# Shaping a helical minibinder against a Clostridiales phosphoesterase

The starting design is a 63-residue minibinder that lays two helices against a phosphoesterase from a Clostridiales bacterium. All structures and binding effects described here are predictions, and none is an experimental finding.

Target sequence, possibly one domain of the protein: MKIAVVSDIHGSLVAARAVLNLAETLGAEKLLLLGDLYYHGARNPLPEGYDPRGVAELLNKNADKIIAVRGNCDSDVDQTVSAFEMVKEAVLFLGGKVIHASHGDKYDVDHLPKGRADVVLYGHFHTGFIKERNGVIVCNPGSPSLPKEGTAKSFILLDESAVRLYDLTGALLAERAL

Starting design: SLSEAEFEKSIKKMAKVMYESQDEDMIELFDKLFFLWMSDAPDEEFDKVYDKADKRKKEIESR

A model of the two together, with the target as the first chain:
């Protein structure tokens, strides 16, 4: 099973279309959303192609493939218009690995969740990376629309063999074997 | 009351003023406006908040 991990779209329909098309081309079967889907956020500039209702429509057409985590910019109305549940945290089992996903406003590389996780995924910071801490692979897909700190527009592709960070041209930026 | 194109242009300008100023009143008004936009609220409700947000935007722009 191949999972596209996408975070911090912030209402960019252009970015949402680009990342979903690329993920499909790379063979993704499921979509794991780490939050901040629609609202651009007061501390962010307006992303290219800002159309939050268009993003909701696009994601709702794919609702059967989606597991979504709620971010700090995702309000109750954002949940209401979404055809999928936004949860506080998600735990997935893939190839004997335990994968923990959250937005990143509570957990991050310095504040790992309690219990076992082989992979920890979070967004929020808009910086794509793959790191390791105390035997745990810690990853951020970045943002496909509003990357920060000079990082690329990016997302993660996750399967039983590896975590892979891609930019939106399809270039592999980083990889870690599971 | 606004055309689709006029609305999009106005929302983008309000968002720009909000981001550049970080004005707390503008942020609160835009949050309400975004809620009404996403929920497809009746025009009357939307227009009341829109008028307040536009007034605040103009106050900030006059600084």
């Amino acid at each position: 099973m191949k999972i596209a991990v996408v975070s911090d779209i912030h209402g960019s329909l252009v970015a949402a279309r680009a990342v979903l098309n690329l993920a499909e081309t790379l063979g993704a079967e499921k979509l794991l959303l780490l939050g901040d889907l629609y609202y651009h956020g007061a501390r962010n500039p307006l992303p290219e192609g800002y159309d939050p209702r268009g993003v909701a429509e696009l994601l709702n057409k794919n609702a059967d493939k989606i597991i979504a985590v709620r971010g700090n910019c995702d309000s109750d109305v954002d949940q209401t218009v979404s055809a999928f549940e936004m949860v506080k945290e998600a735990v997935l089992f893939l190839g004997g690995k335990v994968i923990h996903a959250s937005h990143g406003d509570k957990y991050d590389v310095d504040h790992l969740p309690k219990g076992r996780a082989d992979v920890v995924l979070y967004g929020h910071f808009h910086t794509g990376f793959i790191k390791e801490r105390n035997g745990v692979i810690v990853c951020n897909p970045g943002s496909p629309s509003l990357p920060k700190e000079g990082t690329a527009k990016s997302f993660i592709l996750l399967d039983e063999s590896a975590v892979r960070l891609y930019d939106l041209t399809g270039a592999l930026l980083a990889e870690r074997a599971l | 009351s606004l055309s689709e194109a006029e609305f999009e242009k106005s929302i983008k300008k309000m968002a720009k003023v909000m981001y550049e100023s970080q004005d707390e009143d503008m942020i609160e008004l835009f949050d309400k406006l975004f809620f009404l936009w996403m929920s497809d609220a009746p025009d009357e409700e939307f227009d009341k908040v829109y008028d307040k947000a536009d007034k605040r935007k103009k106050e900030i722009e006059s600084r």

Helix 1 of the binder follows a target loop: K12 and A15 touch target L46, M18 touches target A42, and Y19 lies along target R43, N44 and P45. In the binder's connecting loop, Q22 hydrogen-bonds to the backbone of target A42.

On helix 2, I27 also meets target A42, while F30, D31 and F34 gather around target Y39. Further along, binder F35, W37 and M38 cover a patch that includes target P52, R53 and V77, and binder D40 forms a salt bridge with that arginine. Each round applies one or more swaps to the incumbent, the best design up to that point.

## The two helices along the target loop

In round 1, A15M makes for a worse predicted binder against the target. The small alanine on helix 1 touches only target L46, whereas methionine also reaches target H40 and Y50. Meanwhile binder D31 loses its packing against target Y39. A longer side chain may wedge the helix outward, so that contacts gained here cost fit elsewhere. The starting design remains the incumbent.

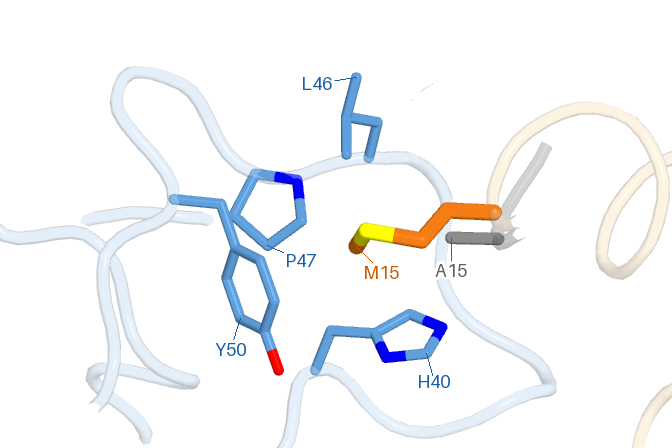
A15M beside target H40, L46, P47 and Y50, with the old side chain in gray, the new one in orange and target residues in blue. Throughout, dashed lines are the polar contacts of just the one model drawn; the text goes by what most predictions agree on, which may be fewer bonds.

Given D31E in round 2, the model expects improved binding. Aspartate on helix 2 both touches target Y39 and hydrogen-bonds to it. Glutamate keeps the contact but not the bond, and binder F35 gains a contact with target S75. The extra methylene preserves the charge and may let the helix settle more comfortably, though the contacts give no clear explanation. D31E joins the incumbent.

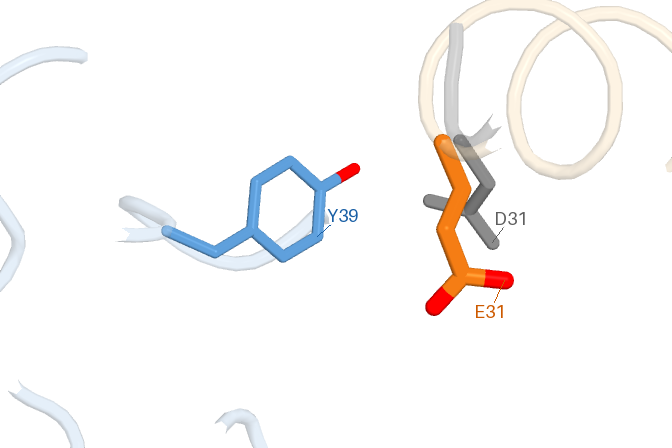
D31E next to target Y39.

Round 3 places M18V in the binder, which is expected to lower affinity for the target. Both side chains touch target A42, but binder D40, far from the swap, no longer rests against target R53. Valine is shorter than methionine and less favorable in a helix, so a small shift in seating is plausible in this background. M18 stays.

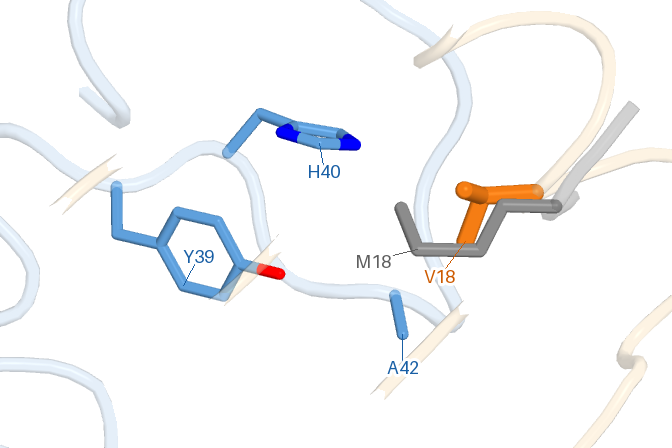
M18V with target Y39, H40 and A42.

In round 4 the binder is changed by K16R. What follows for predicted binding is essentially no net effect. Neither residue makes a steady contact with the target from this helix 1 position, and the positive charge is conserved. Binder W37 loses touch with target Y50 at no evident cost. The incumbent keeps K16.

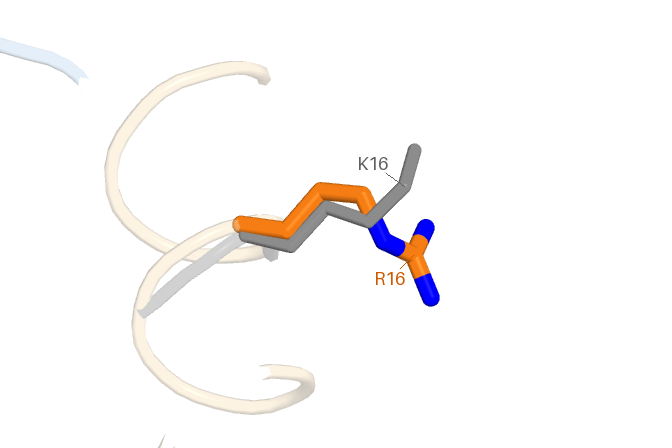
K16R, with no target residue near enough to be drawn.

## Around target Y39, H40 and A42

Round 5 evaluates A15L/I27V/F30L, which severely hurts predicted binding. In the incumbent, these binder positions meet target L46, target A42, and target Y39 and H40, respectively. The variant cannot be placed reliably on the target, so its contacts are unknown. It adds bulk at position 15, as round 1 does, while trimming two hydrophobic side chains on helix 2. Any of these could be responsible, and none is kept.

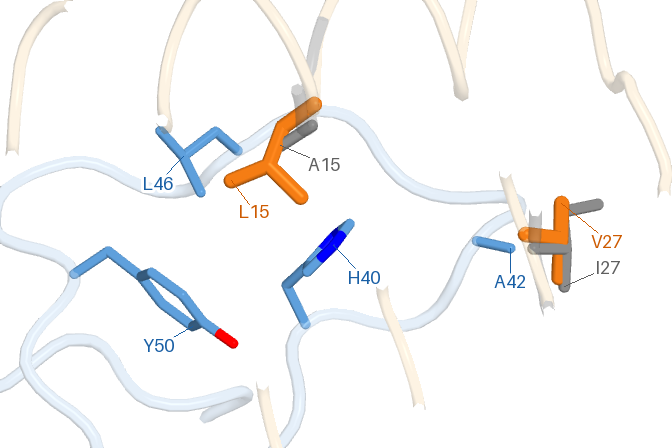
A15L and I27V among target H40, A42, L46 and Y50.

With F7K/A15G/Y19H in round 6, the binder is predicted to rank far above the incumbent. Glycine gives up alanine's contact with target L46, and its backbone hydrogen-bonds to target H40. Histidine preserves tyrosine's contacts with target R43, N44 and P45 and adds hydrogen bonds to the backbones of target A42 and N44. Position 7 has no steady target contact before or after.

Elsewhere on helix 1, E4 gains a salt bridge with target R53 and K12 bonds to the backbone of target Y50, although E8 comes near the like-charged target D51. On helix 2 and just beyond, F34, W37 and D40 lose packing against target Y38, Y50 and R53, respectively. Smaller residues at 15 and 19 may let helix 1 approach the loop closely enough for polar groups to pair, but no single swap can be credited. All three enter the incumbent.

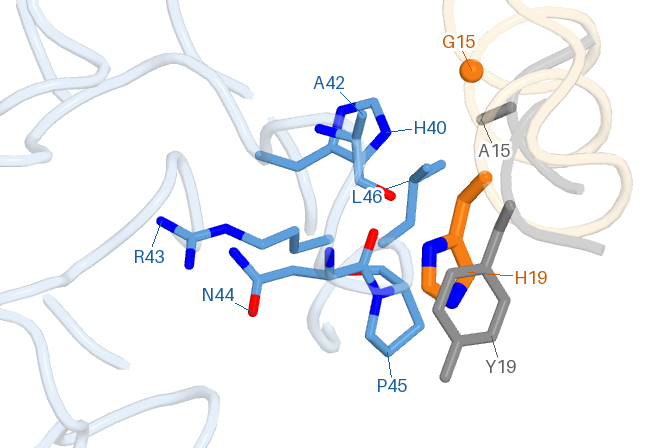
Y19H and A15G along target H40, A42, R43, N44, P45 and L46.

In round 7, E8H/E31F/F35W makes for a far worse binder in the prediction, with no dependable placement on the target. E8H removes an acid near target D51, which looks harmless on chemical grounds. The other swaps enlarge neighbors on helix 2, where E31 touches target Y39 and F35 by now touches target Y39, S75, V77 and D78. Two bigger aromatic groups may crowd this surface, though the swaps are not tested separately. The incumbent stands.

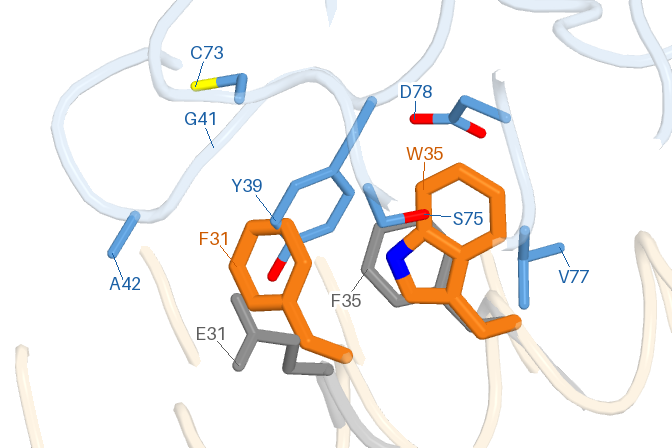
F35W and E31F, overlaid on the earlier design's pose, near target Y39, S75, V77 and D78.

Given M18V in round 8, now in the glycine-containing incumbent, the model expects diminished binding. Valine again keeps the contact with target A42, and binder F34 regains target Y38. However, binder K12 and H19 lose their bonds to the backbones of target Y50 and A42, and binder F35 leaves target Y39. As in round 3, the effects appear away from the swap, suggesting that position 18 influences how the binder sits. M18 is retained.

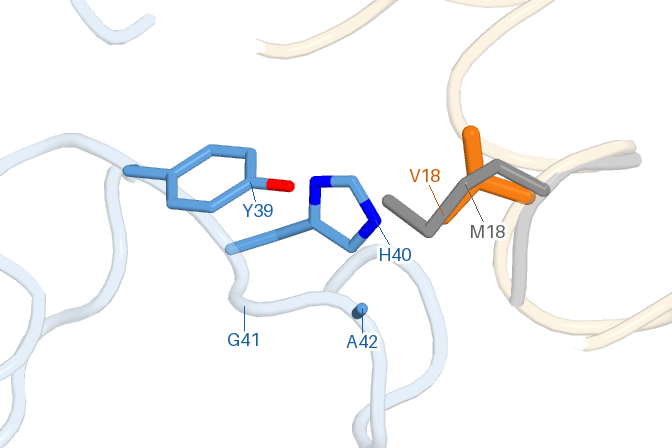
M18V beside target Y39, H40, G41 and A42.

In round 9, G15H/H19K/W37Y in the binder is expected to lower affinity sharply, and no trustworthy complex emerges. Histidine puts a ring where glycine's backbone bonds to target H40. Lysine replaces the ring that lies along target R43 to P45 and brings a positive charge near that arginine. Tyrosine shrinks the aromatic surface that meets target P52 and R53. Each is a plausible liability, and the set is discarded.

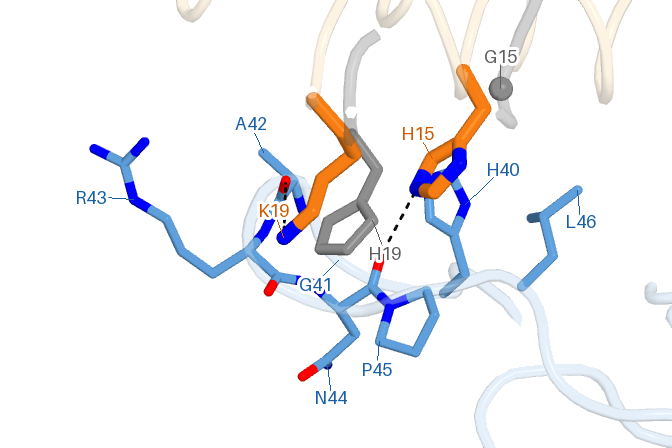
H19K and G15H against the target loop from H40 to L46.

## The patch at target P52 and R53

In round 10 the binder is changed by K16W/F34M/W37Y. What follows is a large predicted impairment. Tryptophan at 16 only grazes target L46, as lysine does, and methionine at 34 keeps phenylalanine's contacts with target Y39 and P52. Tyrosine at 37 retains the packing and backbone hydrogen bond to target R53 but loses target P52.

Binder M18 gains a contact with target Y39 and E31 gains a hydrogen bond to it, while F35 loses that tyrosine. Binder K12 and G15 also lose their bonds to target Y50 and H40. Broad aromatic rings stack well against proline, so reducing them at 34 and 37 may unsettle the whole interface, though the individual effects are unresolved. The incumbent is unchanged.

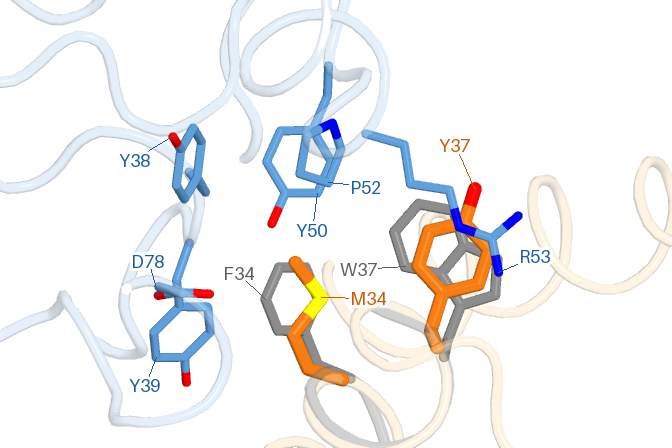
F34M and W37Y near target Y38, Y39, Y50, P52 and R53.

Round 11 evaluates F35E/W37Y/M38Y, which greatly hurts predicted binding and leaves the binder's position uncertain. Glutamate introduces a negative charge where F35 touches target V77 and the acidic D78. Position 37 again loses its larger ring. At binder position 38, a rigid tyrosine replaces the flexible methionine lying against target Y38, P52, R53 and V77. Repulsion and poor fit could both contribute, and no swap is carried forward.

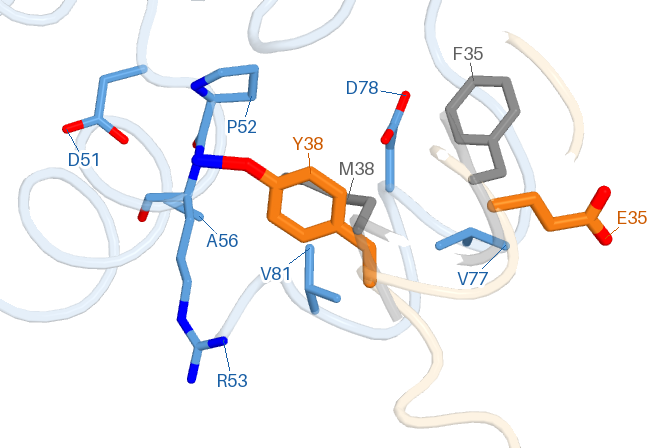
M38Y and F35E near target P52, R53, A56, V77, D78 and V81.

## The flanks at target Y50 and V77

With E8H/M18V/F35G in round 12, the binder is predicted to rank above the incumbent. Histidine at 8 replaces a like-charge encounter with target D51 by a packing contact, and it hydrogen-bonds to the backbone of target Y50. Valine still touches target A42. Glycine at 35 gives up phenylalanine's broad contacts and only brushes target V77.

Binder E31 gains a hydrogen bond to target Y39 and F34 regains target Y38, while binder K12 and H19 lose their bonds to the backbones of target Y50, A42 and N44. Relief of charge repulsion is an attractive explanation, but it is not isolated. M18V is unfavorable alone in rounds 3 and 8, so it may be a passenger or may suit its new companions. All three swaps join the incumbent.

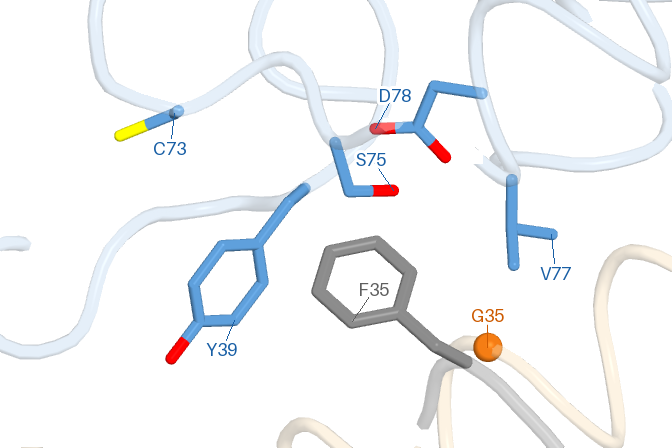
F35G facing target Y39, C73, S75, V77 and D78.

In round 13, M38I makes for a far worse predicted binder, one that the model cannot dock with confidence. Methionine here lies against target Y38, P52 and R53. Isoleucine is similar in size and also hydrophobic, but it branches near the backbone and reaches less far. Because this swap stands alone, it suggests that side-chain shape matters greatly at this site. Binder M38 stays.

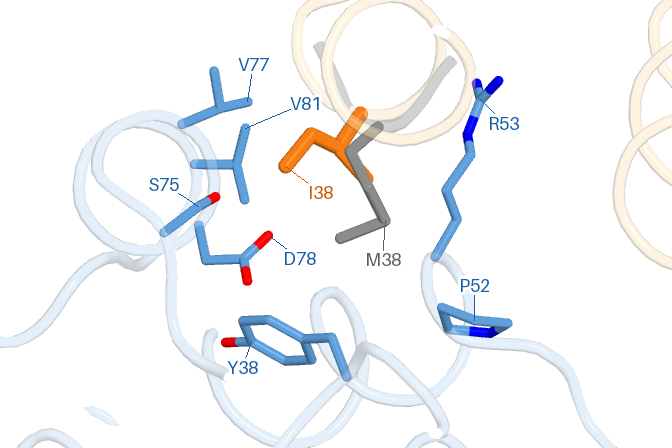
M38I, superimposed on the earlier design's pose, near target Y38, P52, R53 and V77.

Given K12R in round 14, the model expects binding to be about unaltered. Lysine touches target L46 and Y50. Arginine keeps L46 and hydrogen-bonds to the backbone of Y50, while binder H8 loses its own bond to that backbone. The exchange of one donor for another may explain the even result. K12 is kept.

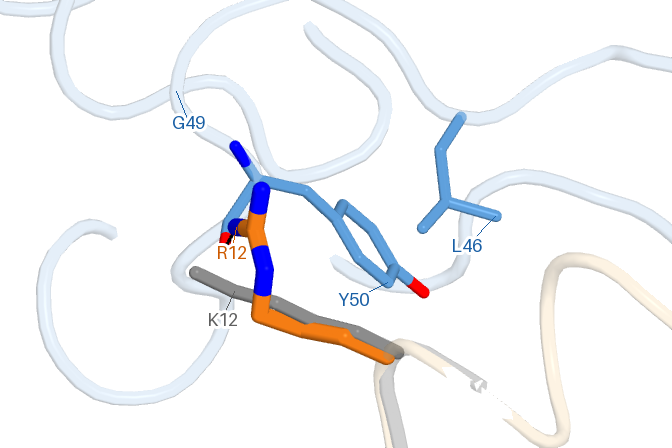
K12R beside target L46, G49 and Y50.

In round 15, G15N/M38E/S39F in the binder is expected to reduce affinity greatly, and no reliable bound arrangement is found. Asparagine adds a side chain at the close approach to target H40. Glutamate puts a charge in methionine's place against target Y38, P52 and R53, and phenylalanine adds bulk where serine only skims target V77 and V81. The changes at 15 and 38 echo earlier setbacks, but blame cannot be divided. The incumbent stands.

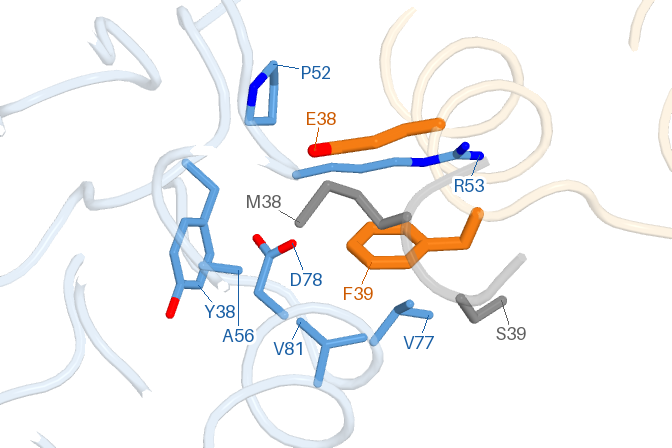
M38E and S39F near target Y38, P52, R53, V77 and V81.

## What the target asks of a binder

The best design is the one from round 12, carrying F7K/E8H/A15G/M18V/Y19H/D31E/F35G. It has a confidently modelled interface and is predicted to bind far better than the start.

Final design: SLSEAEKHKSIKKMGKVVHESQDEDMIELFEKLFGLWMSDAPDEEFDKVYDKADKRKKEIESR

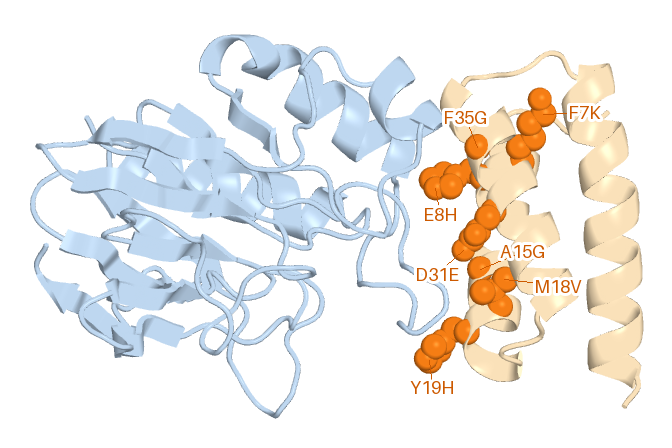
The whole final complex, with the target in pale blue, the binder in pale orange and side chains that differ from the start as orange spheres.

On helix 1, the predictions favor a close fit with polar partners for the target loop. That means glycine at 15 beside target H40, histidine at 19 along target R43 to P45 (finally bonding to the backbone of R43), and histidine at 8 near target Y50 and D51. These preferences all come from combined swaps. Lysine or arginine serves at 12, and likewise at the peripheral position 16. Binder V18, Q22 and I27 surround target A42, although methionine is preferred at 18 whenever it is compared with valine alone.

On helix 2, the predictions favor glutamate over aspartate at 31. They also favor retaining F30 and F34 around target Y39, and W37 and the unbranched M38 against target P52 and R53. Binder E4 and D40, never varied, supply acidic partners for target R53. Position 35 can do without a large side chain, at least in the final combination.

The clearest things to avoid are bulk at binder position 15 and replacement of methionine at 38. With less certainty, the predictions also argue against shrinking the aromatic residues at 30, 34 and 37, enlarging 31 and 35 together, or placing acids beside target D51 and D78.